# Fitting a minibinder to an acidic surface of a DUF2513 protein

The binder covers a patch of strands, loops and a little helix on the DUF2513 domain-containing protein from Paracoccus aminophilus, where acidic side chains lie beside valine, isoleucine and tyrosines. Nothing here is measured: the structures and binding outcomes are all computed.

Target sequence: MKLDMELVRDILLWIEENQVTPRAEIDDIPIAGKTDVEIGYHVALLCQAGFLDASLEEVTGTDGEDYLIYTVRTIWMTGHDLLDNLRSKSALDEAVALAASAGKGGLISVYKALQDSAVAAMIAYAAARIRGT

Starting binder, 71 residues: MLSKEELNEYFEEIVARFPASGAERTHEAINEFLARERERLTRQYGPENDELIKRLIMVLRLHLRKHYAPQ

Co-folded model of the target and the binder:
Amino acid sequence: MKLDMELVRDILLWIEENQVTPRAEIDDIPIAGKTDVEIGYHVALLCQAGFLDASLEEVTGTDGEDYLIYTVRTIWMTGHDLLDNLRSKSALDEAVALAASAGKGGLISVYKALQDSAVAAMIAYAAARIRGT
Amino acid sequence: MLSKEELNEYFEEIVARFPASGAERTHEAINEFLARERERLTRQYGPENDELIKRLIMVLRLHLRKHYAPQ
């Protein structure tokens, strides 16, 4: 299944907006236009990469199909940082492009590249200010 | 305490009951149906089974959405 950075952003936004108390657990993250399989896969990626604190369980139904159920407790500080990066349209577009070309490495590689881009932009701005006087 | 066999039986029973209920095939209707089923099972089996009932309902939600309200 392909890494979808718009879905990653939307999952984090949904949790941020719908976790009305610090202790509220979230077990359903409905995102319009996305299947439960896509959503579950991306919740699992966010957990594995250290962005979400959640319990994950694979359950086989009597129909012989496997289901991924999850209980999200909180977004880690790194998950909030990732979300903040993805709020910008230009950063989101960069993340989508990185995910399309990434192959291996996945979500952590995209996050690191976004951080590196933000640092590079800050350094270029600071250098411009020093030279302009 | 609910056994694996009882949970499987309830899964099959509830899956059959949703389409027979006449409910609309929407995510909202599935959520309302399952909220009633969760409440019923919770009353019947008490708090010691709450985690098992919760997990059963979570799997049922995914199953009913896939088969009756995709997207």

The binder's third helix makes most of the contacts. Its Lys54, Arg55, Arg61, Arg65 and Lys66 pair with target acids, while Met58, Val59, Leu62 and His63 cover the area around target Tyr67 and Ile69. The first helix rests against target Thr62.

Each trial alters the incumbent, the best design so far. All substitutions are in the binder.

## 1. Position 58

What would you expect glutamine in place of Met58 to do to binding?

It is predicted to weaken it greatly. Methionine lies against target Asp27, Ile69 and Tyr70, whereas the variant cannot be placed reliably. A polar amide probably suits this partly hydrophobic spot poorly.

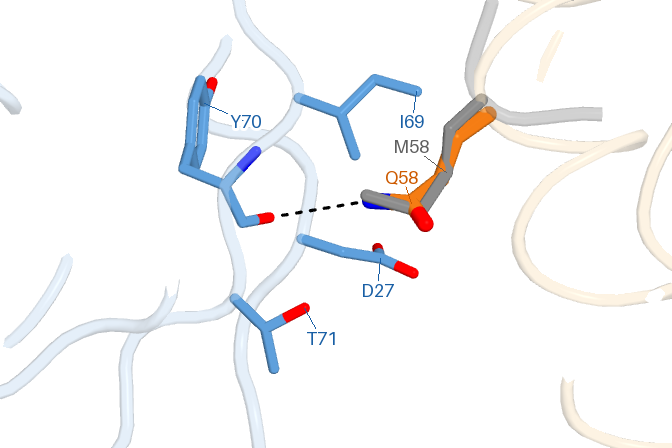
Glutamine (orange) in place of Met58 (gray), with target Asp27, Ile69 and Tyr70 (blue). Dashes in these pictures mark polar contacts in a single prediction; the discussion ignores those that don't recur across predictions.

## 2. Position 66

Is histidine in place of Lys66 worth making for tighter binding?

No, predicted binding is far worse. Lysine forms a salt bridge with target Glu65, and no dependable complex emerges with histidine. Shorter and mostly uncharged, histidine probably cannot sustain that pairing.

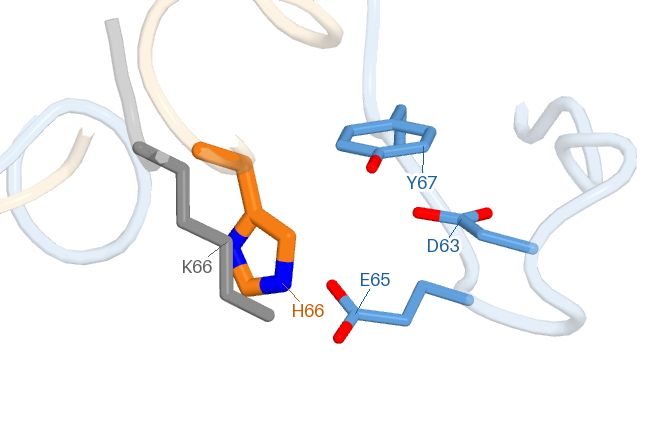
Histidine in place of Lys66, overlaid on the earlier pose near target Glu65 and Tyr67.

## 3. Position 70

Does serine in place of Pro70 tighten or loosen the modelled complex?

It loosens it greatly in the model, leaving the binder's placement uncertain. This loop proline has no steady target contact, so contacts do not explain the result.

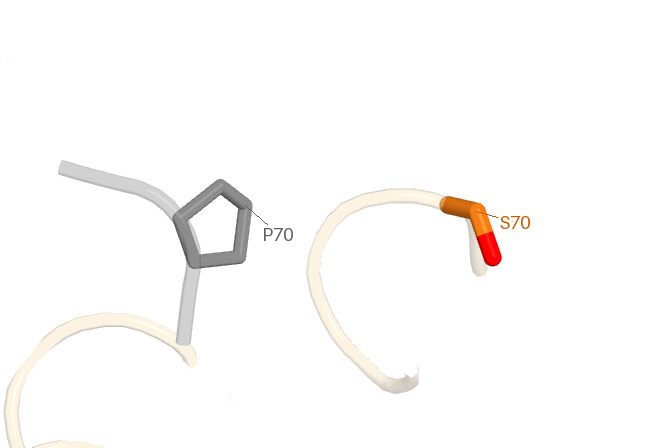
Serine in place of Pro70, overlaid on the earlier pose, with no target residue near enough to draw.

## 4. Position 55

Would alanine in place of Arg55 destabilise the complex?

Yes, severe destabilisation is predicted. Arginine pairs with target Glu57 and leans on target Ile69. Alanine has neither the charge nor the reach, which may be why the variant finds no convincing fit.

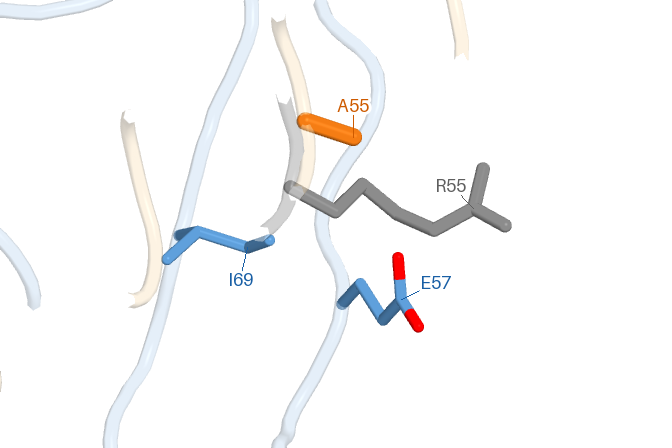
Alanine in place of Arg55, overlaid on the earlier pose near target Glu57 and Ile69.

## 5. Positions 58 and 63

How should lysine in place of Met58, with arginine in place of His63, affect binding?

Together they are expected to weaken it. Lys58 still touches target Asp27 and Ile69, but exchanges target Tyr70 for a hydrogen bond to Thr71. Arg63 trades histidine's hydrogen bonds to target Asp63 and Tyr67 for one to Thr62 and a salt bridge with Asp63.

Binder Phe11 and Val59 also lose some packing. The new polar contacts apparently fail to compensate, though neither substitution can be blamed alone.

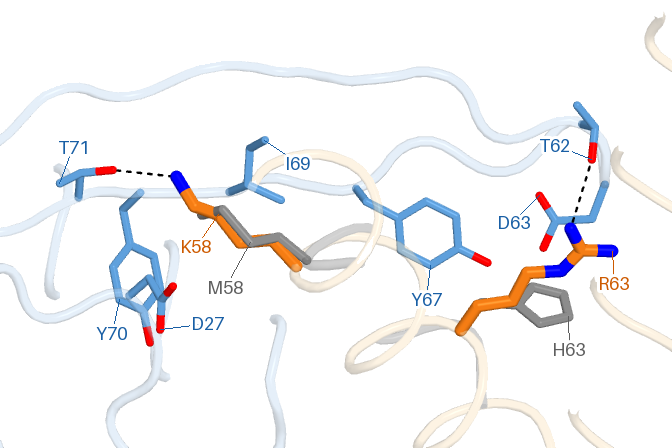
Lysine in place of Met58 and arginine in place of His63, with target Asp27, Asp63, Tyr67 and Ile69.

## 6. Positions 12 and 65

Is a variant with glycine in place of Glu12 and methionine in place of Arg65 worth synthesizing?

No, it is predicted to bind far worse, with no trustworthy docking. In the incumbent, Glu12 touches target Thr62 and Arg65 bridges target Asp28 and Asp36. The lost positive charge could be responsible, as could glycine loosening the first helix.

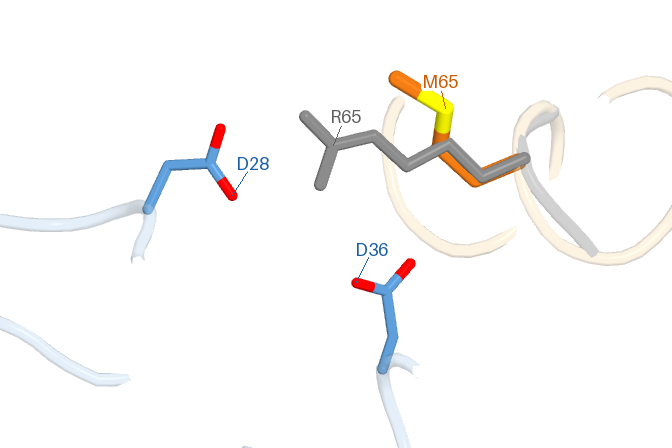
Methionine in place of Arg65, overlaid on the earlier pose near target Asp28 and Asp36.

## 7. Position 61

Does asparagine in place of Arg61 tighten or loosen the complex?

The modelled complex loosens sharply and its arrangement becomes uncertain. Arginine forms salt bridges with target Asp27 and Asp28 and hydrogen-bonds to the Asp27 backbone. A short, neutral amide probably cannot hold this acidic loop.

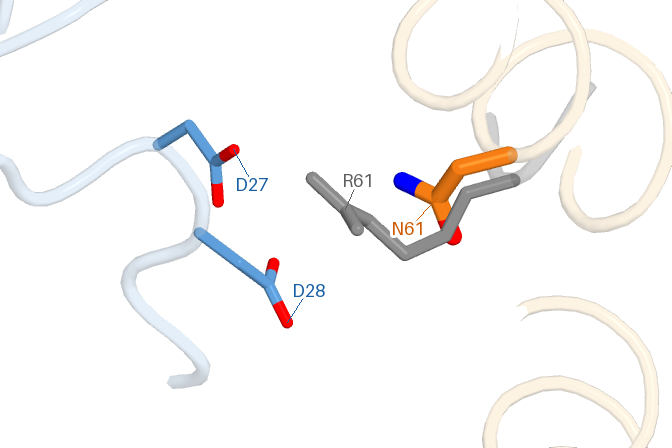
Asparagine in place of Arg61, overlaid on the earlier pose near target Asp27 and Asp28.

## 8. Positions 54 and 62

Would aspartate in place of Lys54, with phenylalanine in place of Leu62, destabilise the complex?

Yes, heavily, according to the prediction, which gives no reliable geometry. Lys54 pairs with target Glu25, which aspartate may repel. Leu62 fits against target Asp36 and Tyr67, where a ring may be too bulky. This trial cannot separate the two.

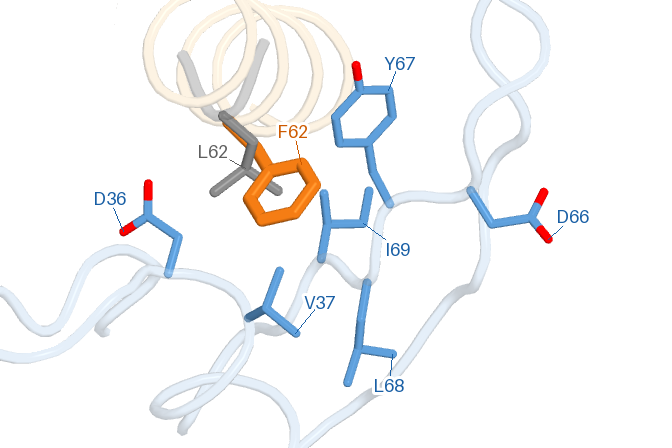
Phenylalanine in place of Leu62, overlaid on the earlier pose near target Asp36 and Tyr67.

## 9. Position 12

What would leucine in place of Glu12 do to binding, if anything?

It is predicted to strengthen it, and this variant becomes the incumbent. Both side chains touch target Thr62. Binder Asn8 gains a hydrogen bond to that threonine, while Lys66 loses packing against target Glu65 but keeps its salt bridge. Leucine may help by suiting threonine's methyl group and removing negative charge near an acidic surface.

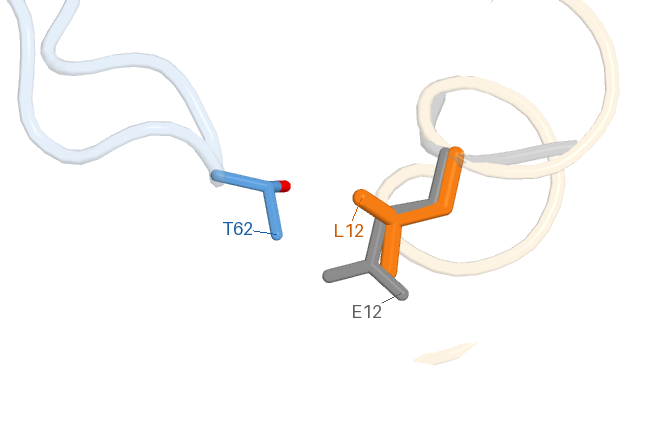
Leucine in place of Glu12, with target Thr62.

## 10. Position 62

Is phenylalanine in place of Leu62 worth making on its own?

No, computed binding is worse. The ring keeps leucine's contacts with target Asp36 and Tyr67 and adds target Ile69 and Tyr70. Touching more residues need not mean fitting better, and the bulk may disturb how the helix sits.

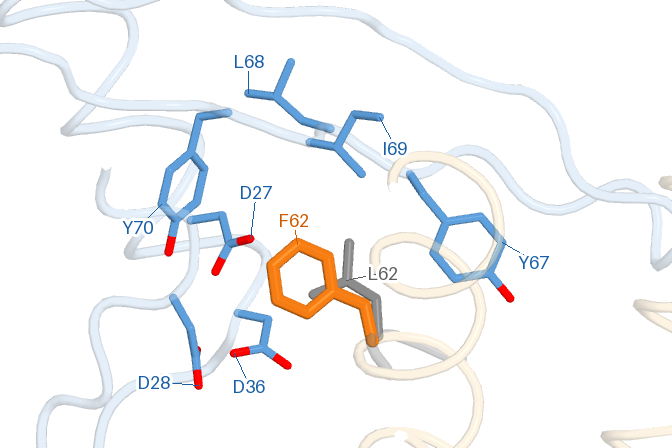
Phenylalanine in place of Leu62, with target Asp36, Tyr67, Ile69 and Tyr70.

## 11. Position 66

Is the complex tighter or looser with phenylalanine in place of Lys66?

It is much looser in the model, with no settled binding position. Phenylalanine cannot replace the salt bridge to target Glu65. Alongside the histidine result, this suggests that positive charge matters here.

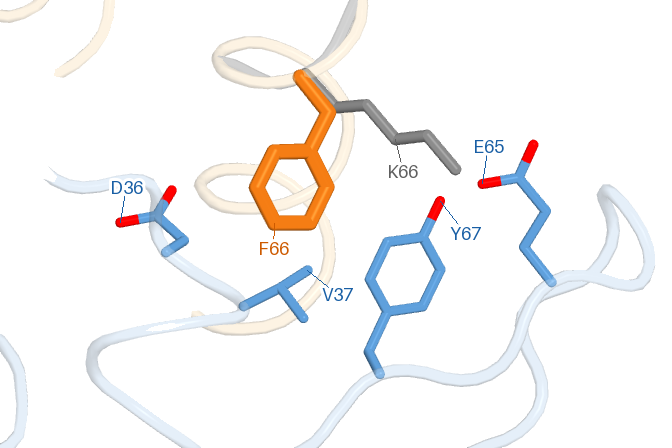
Phenylalanine in place of Lys66, overlaid on the earlier pose near target Glu65 and Tyr67.

## 12. Positions 8 and 71

Would aspartate in place of Asn8, with isoleucine in place of Gln71, destabilise the complex?

No, it is predicted to be more stable, and both substitutions join the incumbent. Asp8 keeps the hydrogen bond to target Thr62 and also packs against it. At the binder's tail, Gln71 rests on target Lys34, while isoleucine only grazes target Gly33 and Lys34. These small shifts do not clearly explain the gain.

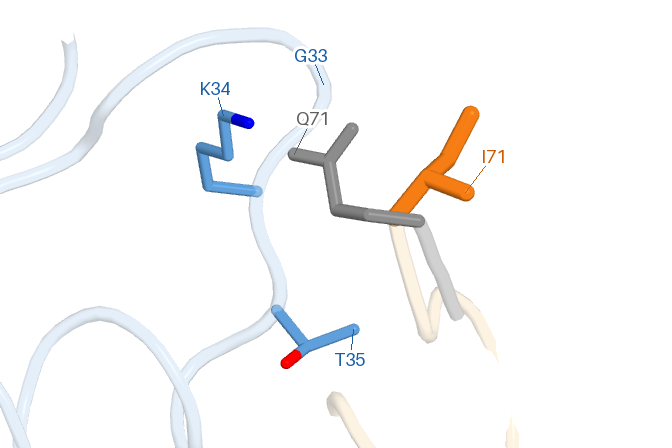
Isoleucine in place of Gln71, with target Gly33, Lys34 and Thr35.

## 13. Position 61

What would you expect from leucine in place of Arg61?

Predicted binding is much weaker. Leucine still touches target Asp28, but the salt bridges to target Asp27 and Asp28 vanish, as does the backbone hydrogen bond. Packing alone seems insufficient on this loop.

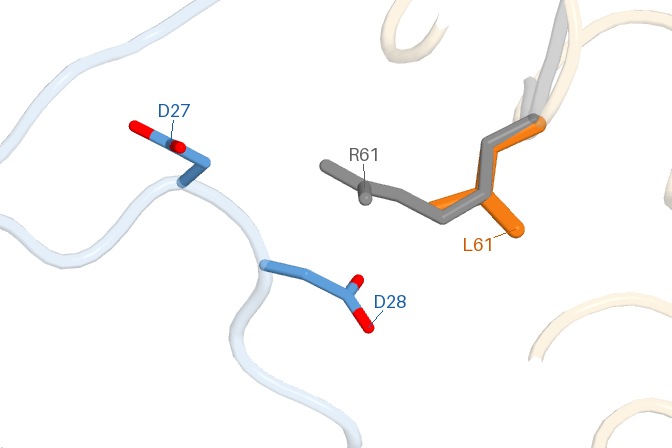
Leucine in place of Arg61, with target Asp27 and Asp28.

## 14. Positions 58 and 61

Does isoleucine in place of Met58, with asparagine in place of Arg61, merit synthesis?

No, far worse binding is expected, and no credible complex appears. Met58 covers target Asp27 and Ile69, and Arg61 holds the acidic loop. Asparagine was already very damaging alone, so this says little about isoleucine.

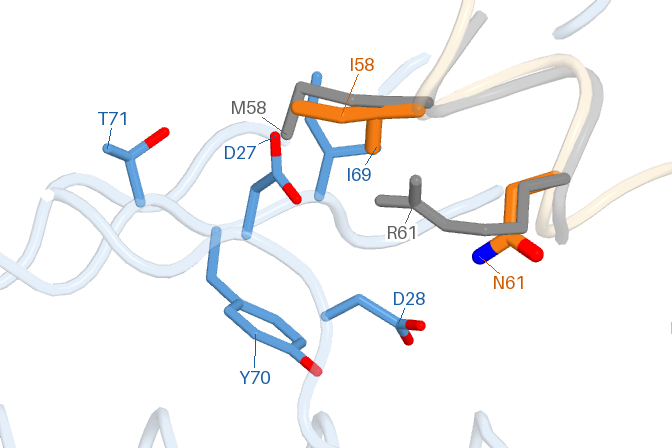
Isoleucine in place of Met58 and asparagine in place of Arg61, overlaid on the earlier pose near target Asp27, Asp28 and Ile69.

## 15. Position 54

Does tyrosine in place of Lys54 tighten or loosen the complex?

It loosens the modelled complex. The salt bridge with target Glu25 gives way to a hydrogen bond with target Asp27. A neutral hydroxyl is probably a poorer partner for these acids.

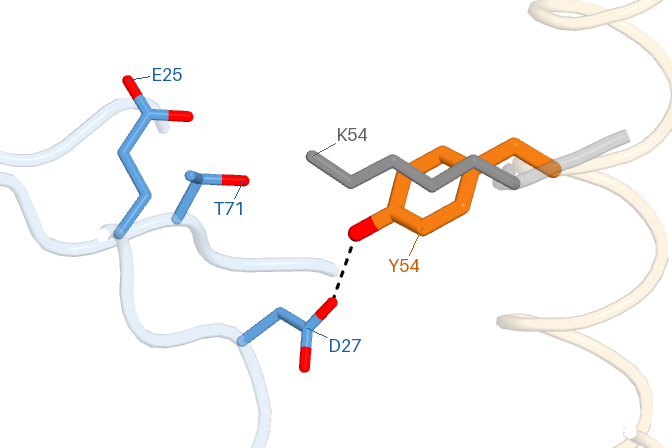
Tyrosine in place of Lys54, with target Glu25 and Asp27.

## 16. Position 8

Would restoring asparagine in place of Asp8 destabilise the complex?

No, predicted stability stays about the same, and the incumbent keeps Asp8. Either residue touches and hydrogen-bonds to target Thr62. This points to Ile71 as the likelier source of the gain in trial 12.

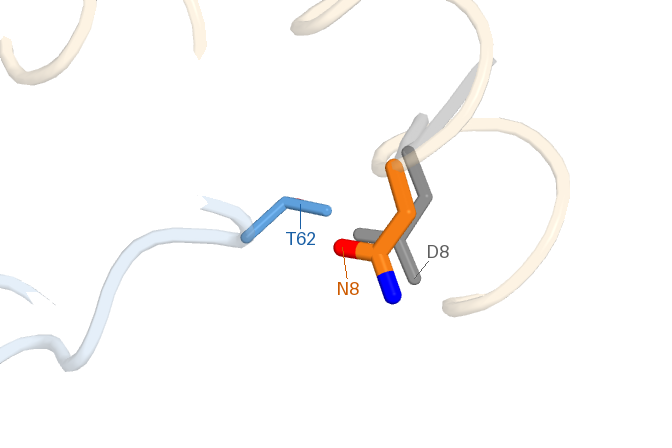
Asparagine in place of Asp8, with target Thr62.

## 17. Position 55

How should glutamine in place of Arg55 affect binding?

It is expected to weaken it greatly, leaving the binder without a clear seat. Glutamine is longer than alanine and polar, but it too cannot form a salt bridge with target Glu57. Charge is probably what both lack.

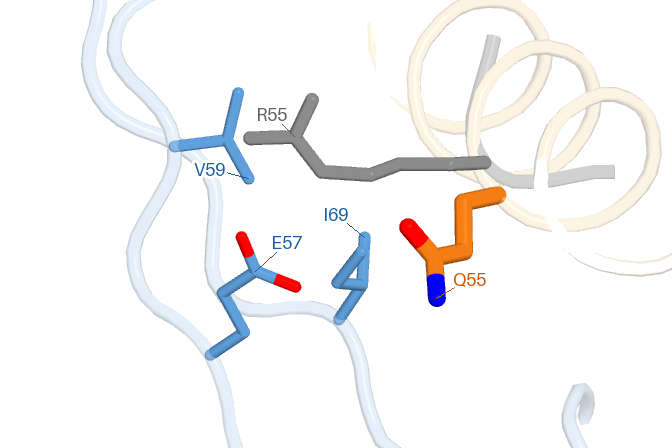
Glutamine in place of Arg55, overlaid on the earlier pose near target Glu57 and Ile69.

## 18. Position 11

Is alanine in place of Phe11 worth making for tighter binding?

Yes, predicted binding improves, and Ala11 enters the incumbent. Phenylalanine presses on target Thr62 and Asp63, whereas alanine merely brushes Thr62. Binder Asp8 also lets go of that threonine.

In the third helix, His67 gains a hydrogen bond to target Asp63, Lys66 meets target Tyr67, and binder Val59 shifts from target Tyr67 to Ile69. Removing the ring may let this helix settle better.

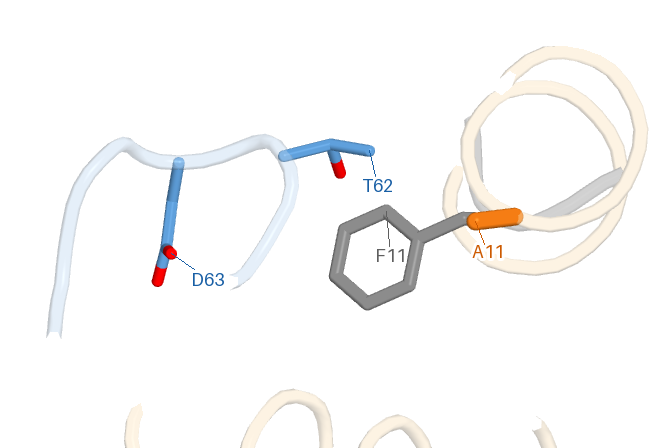
Alanine in place of Phe11, with target Thr62 and Asp63.

## 19. Positions 24 and 54

Would proline in place of Glu24, with arginine in place of Lys54, destabilise the complex?

Yes, it is predicted to be less stable. Binder position 24, in a loop, has no lasting target contact either way. Arg54 keeps the salt bridge to target Glu25 and adds one to Asp27, but binder Arg61 loses its hydrogen bond to that aspartate's backbone. The arginines may compete, or proline may distort its loop.

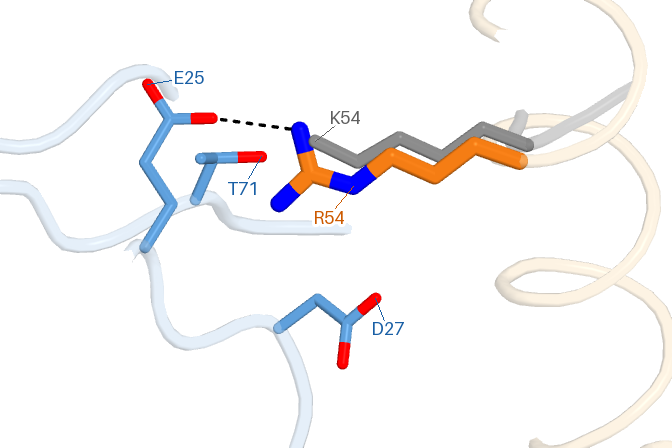
Arginine in place of Lys54, with target Glu25 and Asp27.

## What does this target want from a binder?

The best design carries Asp8, Ala11, Leu12 and Ile71. It is predicted to bind far better than the start, with a confidently modelled interface.

Final sequence: MLSKEELDEYALEIVARFPASGAERTHEAINEFLARERERLTRQYGPENDELIKRLIMVLRLHLRKHYAPI

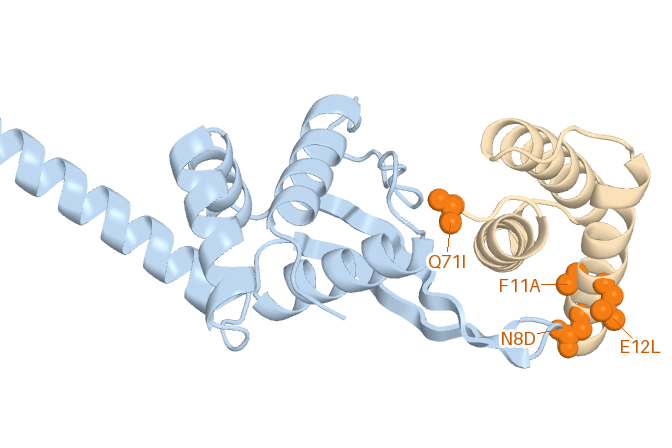
The final complex, with the target pale blue, the binder pale orange and the side chains that differ from the start as orange spheres.

The predictions favor a positively charged third helix matched to the target's acids: Lys54 for target Glu25, Arg55 for target Glu57, Arg61 for target Asp27, and Lys66 for target Glu65. Arg65 pairs with target Asp28 and Asp36, though it is never changed alone.

Among these charges, the favored design keeps nonaromatic, hydrophobic Met58, Val59 and Leu62 over the strand bearing target Tyr67 and Ile69, with binder His63 and His67 beside target Asp63. Near target Thr62, the predictions prefer a small residue at binder position 11 and leucine over glutamate at 12, while aspartate and asparagine do about equally well at 8. In the tail they favor Pro70 and probably Ile71.

They argue against removing the helix's positive charges, making position 58 polar, or putting phenylalanine at 11 or 62. Extra contacts alone are no reason to expect tighter binding.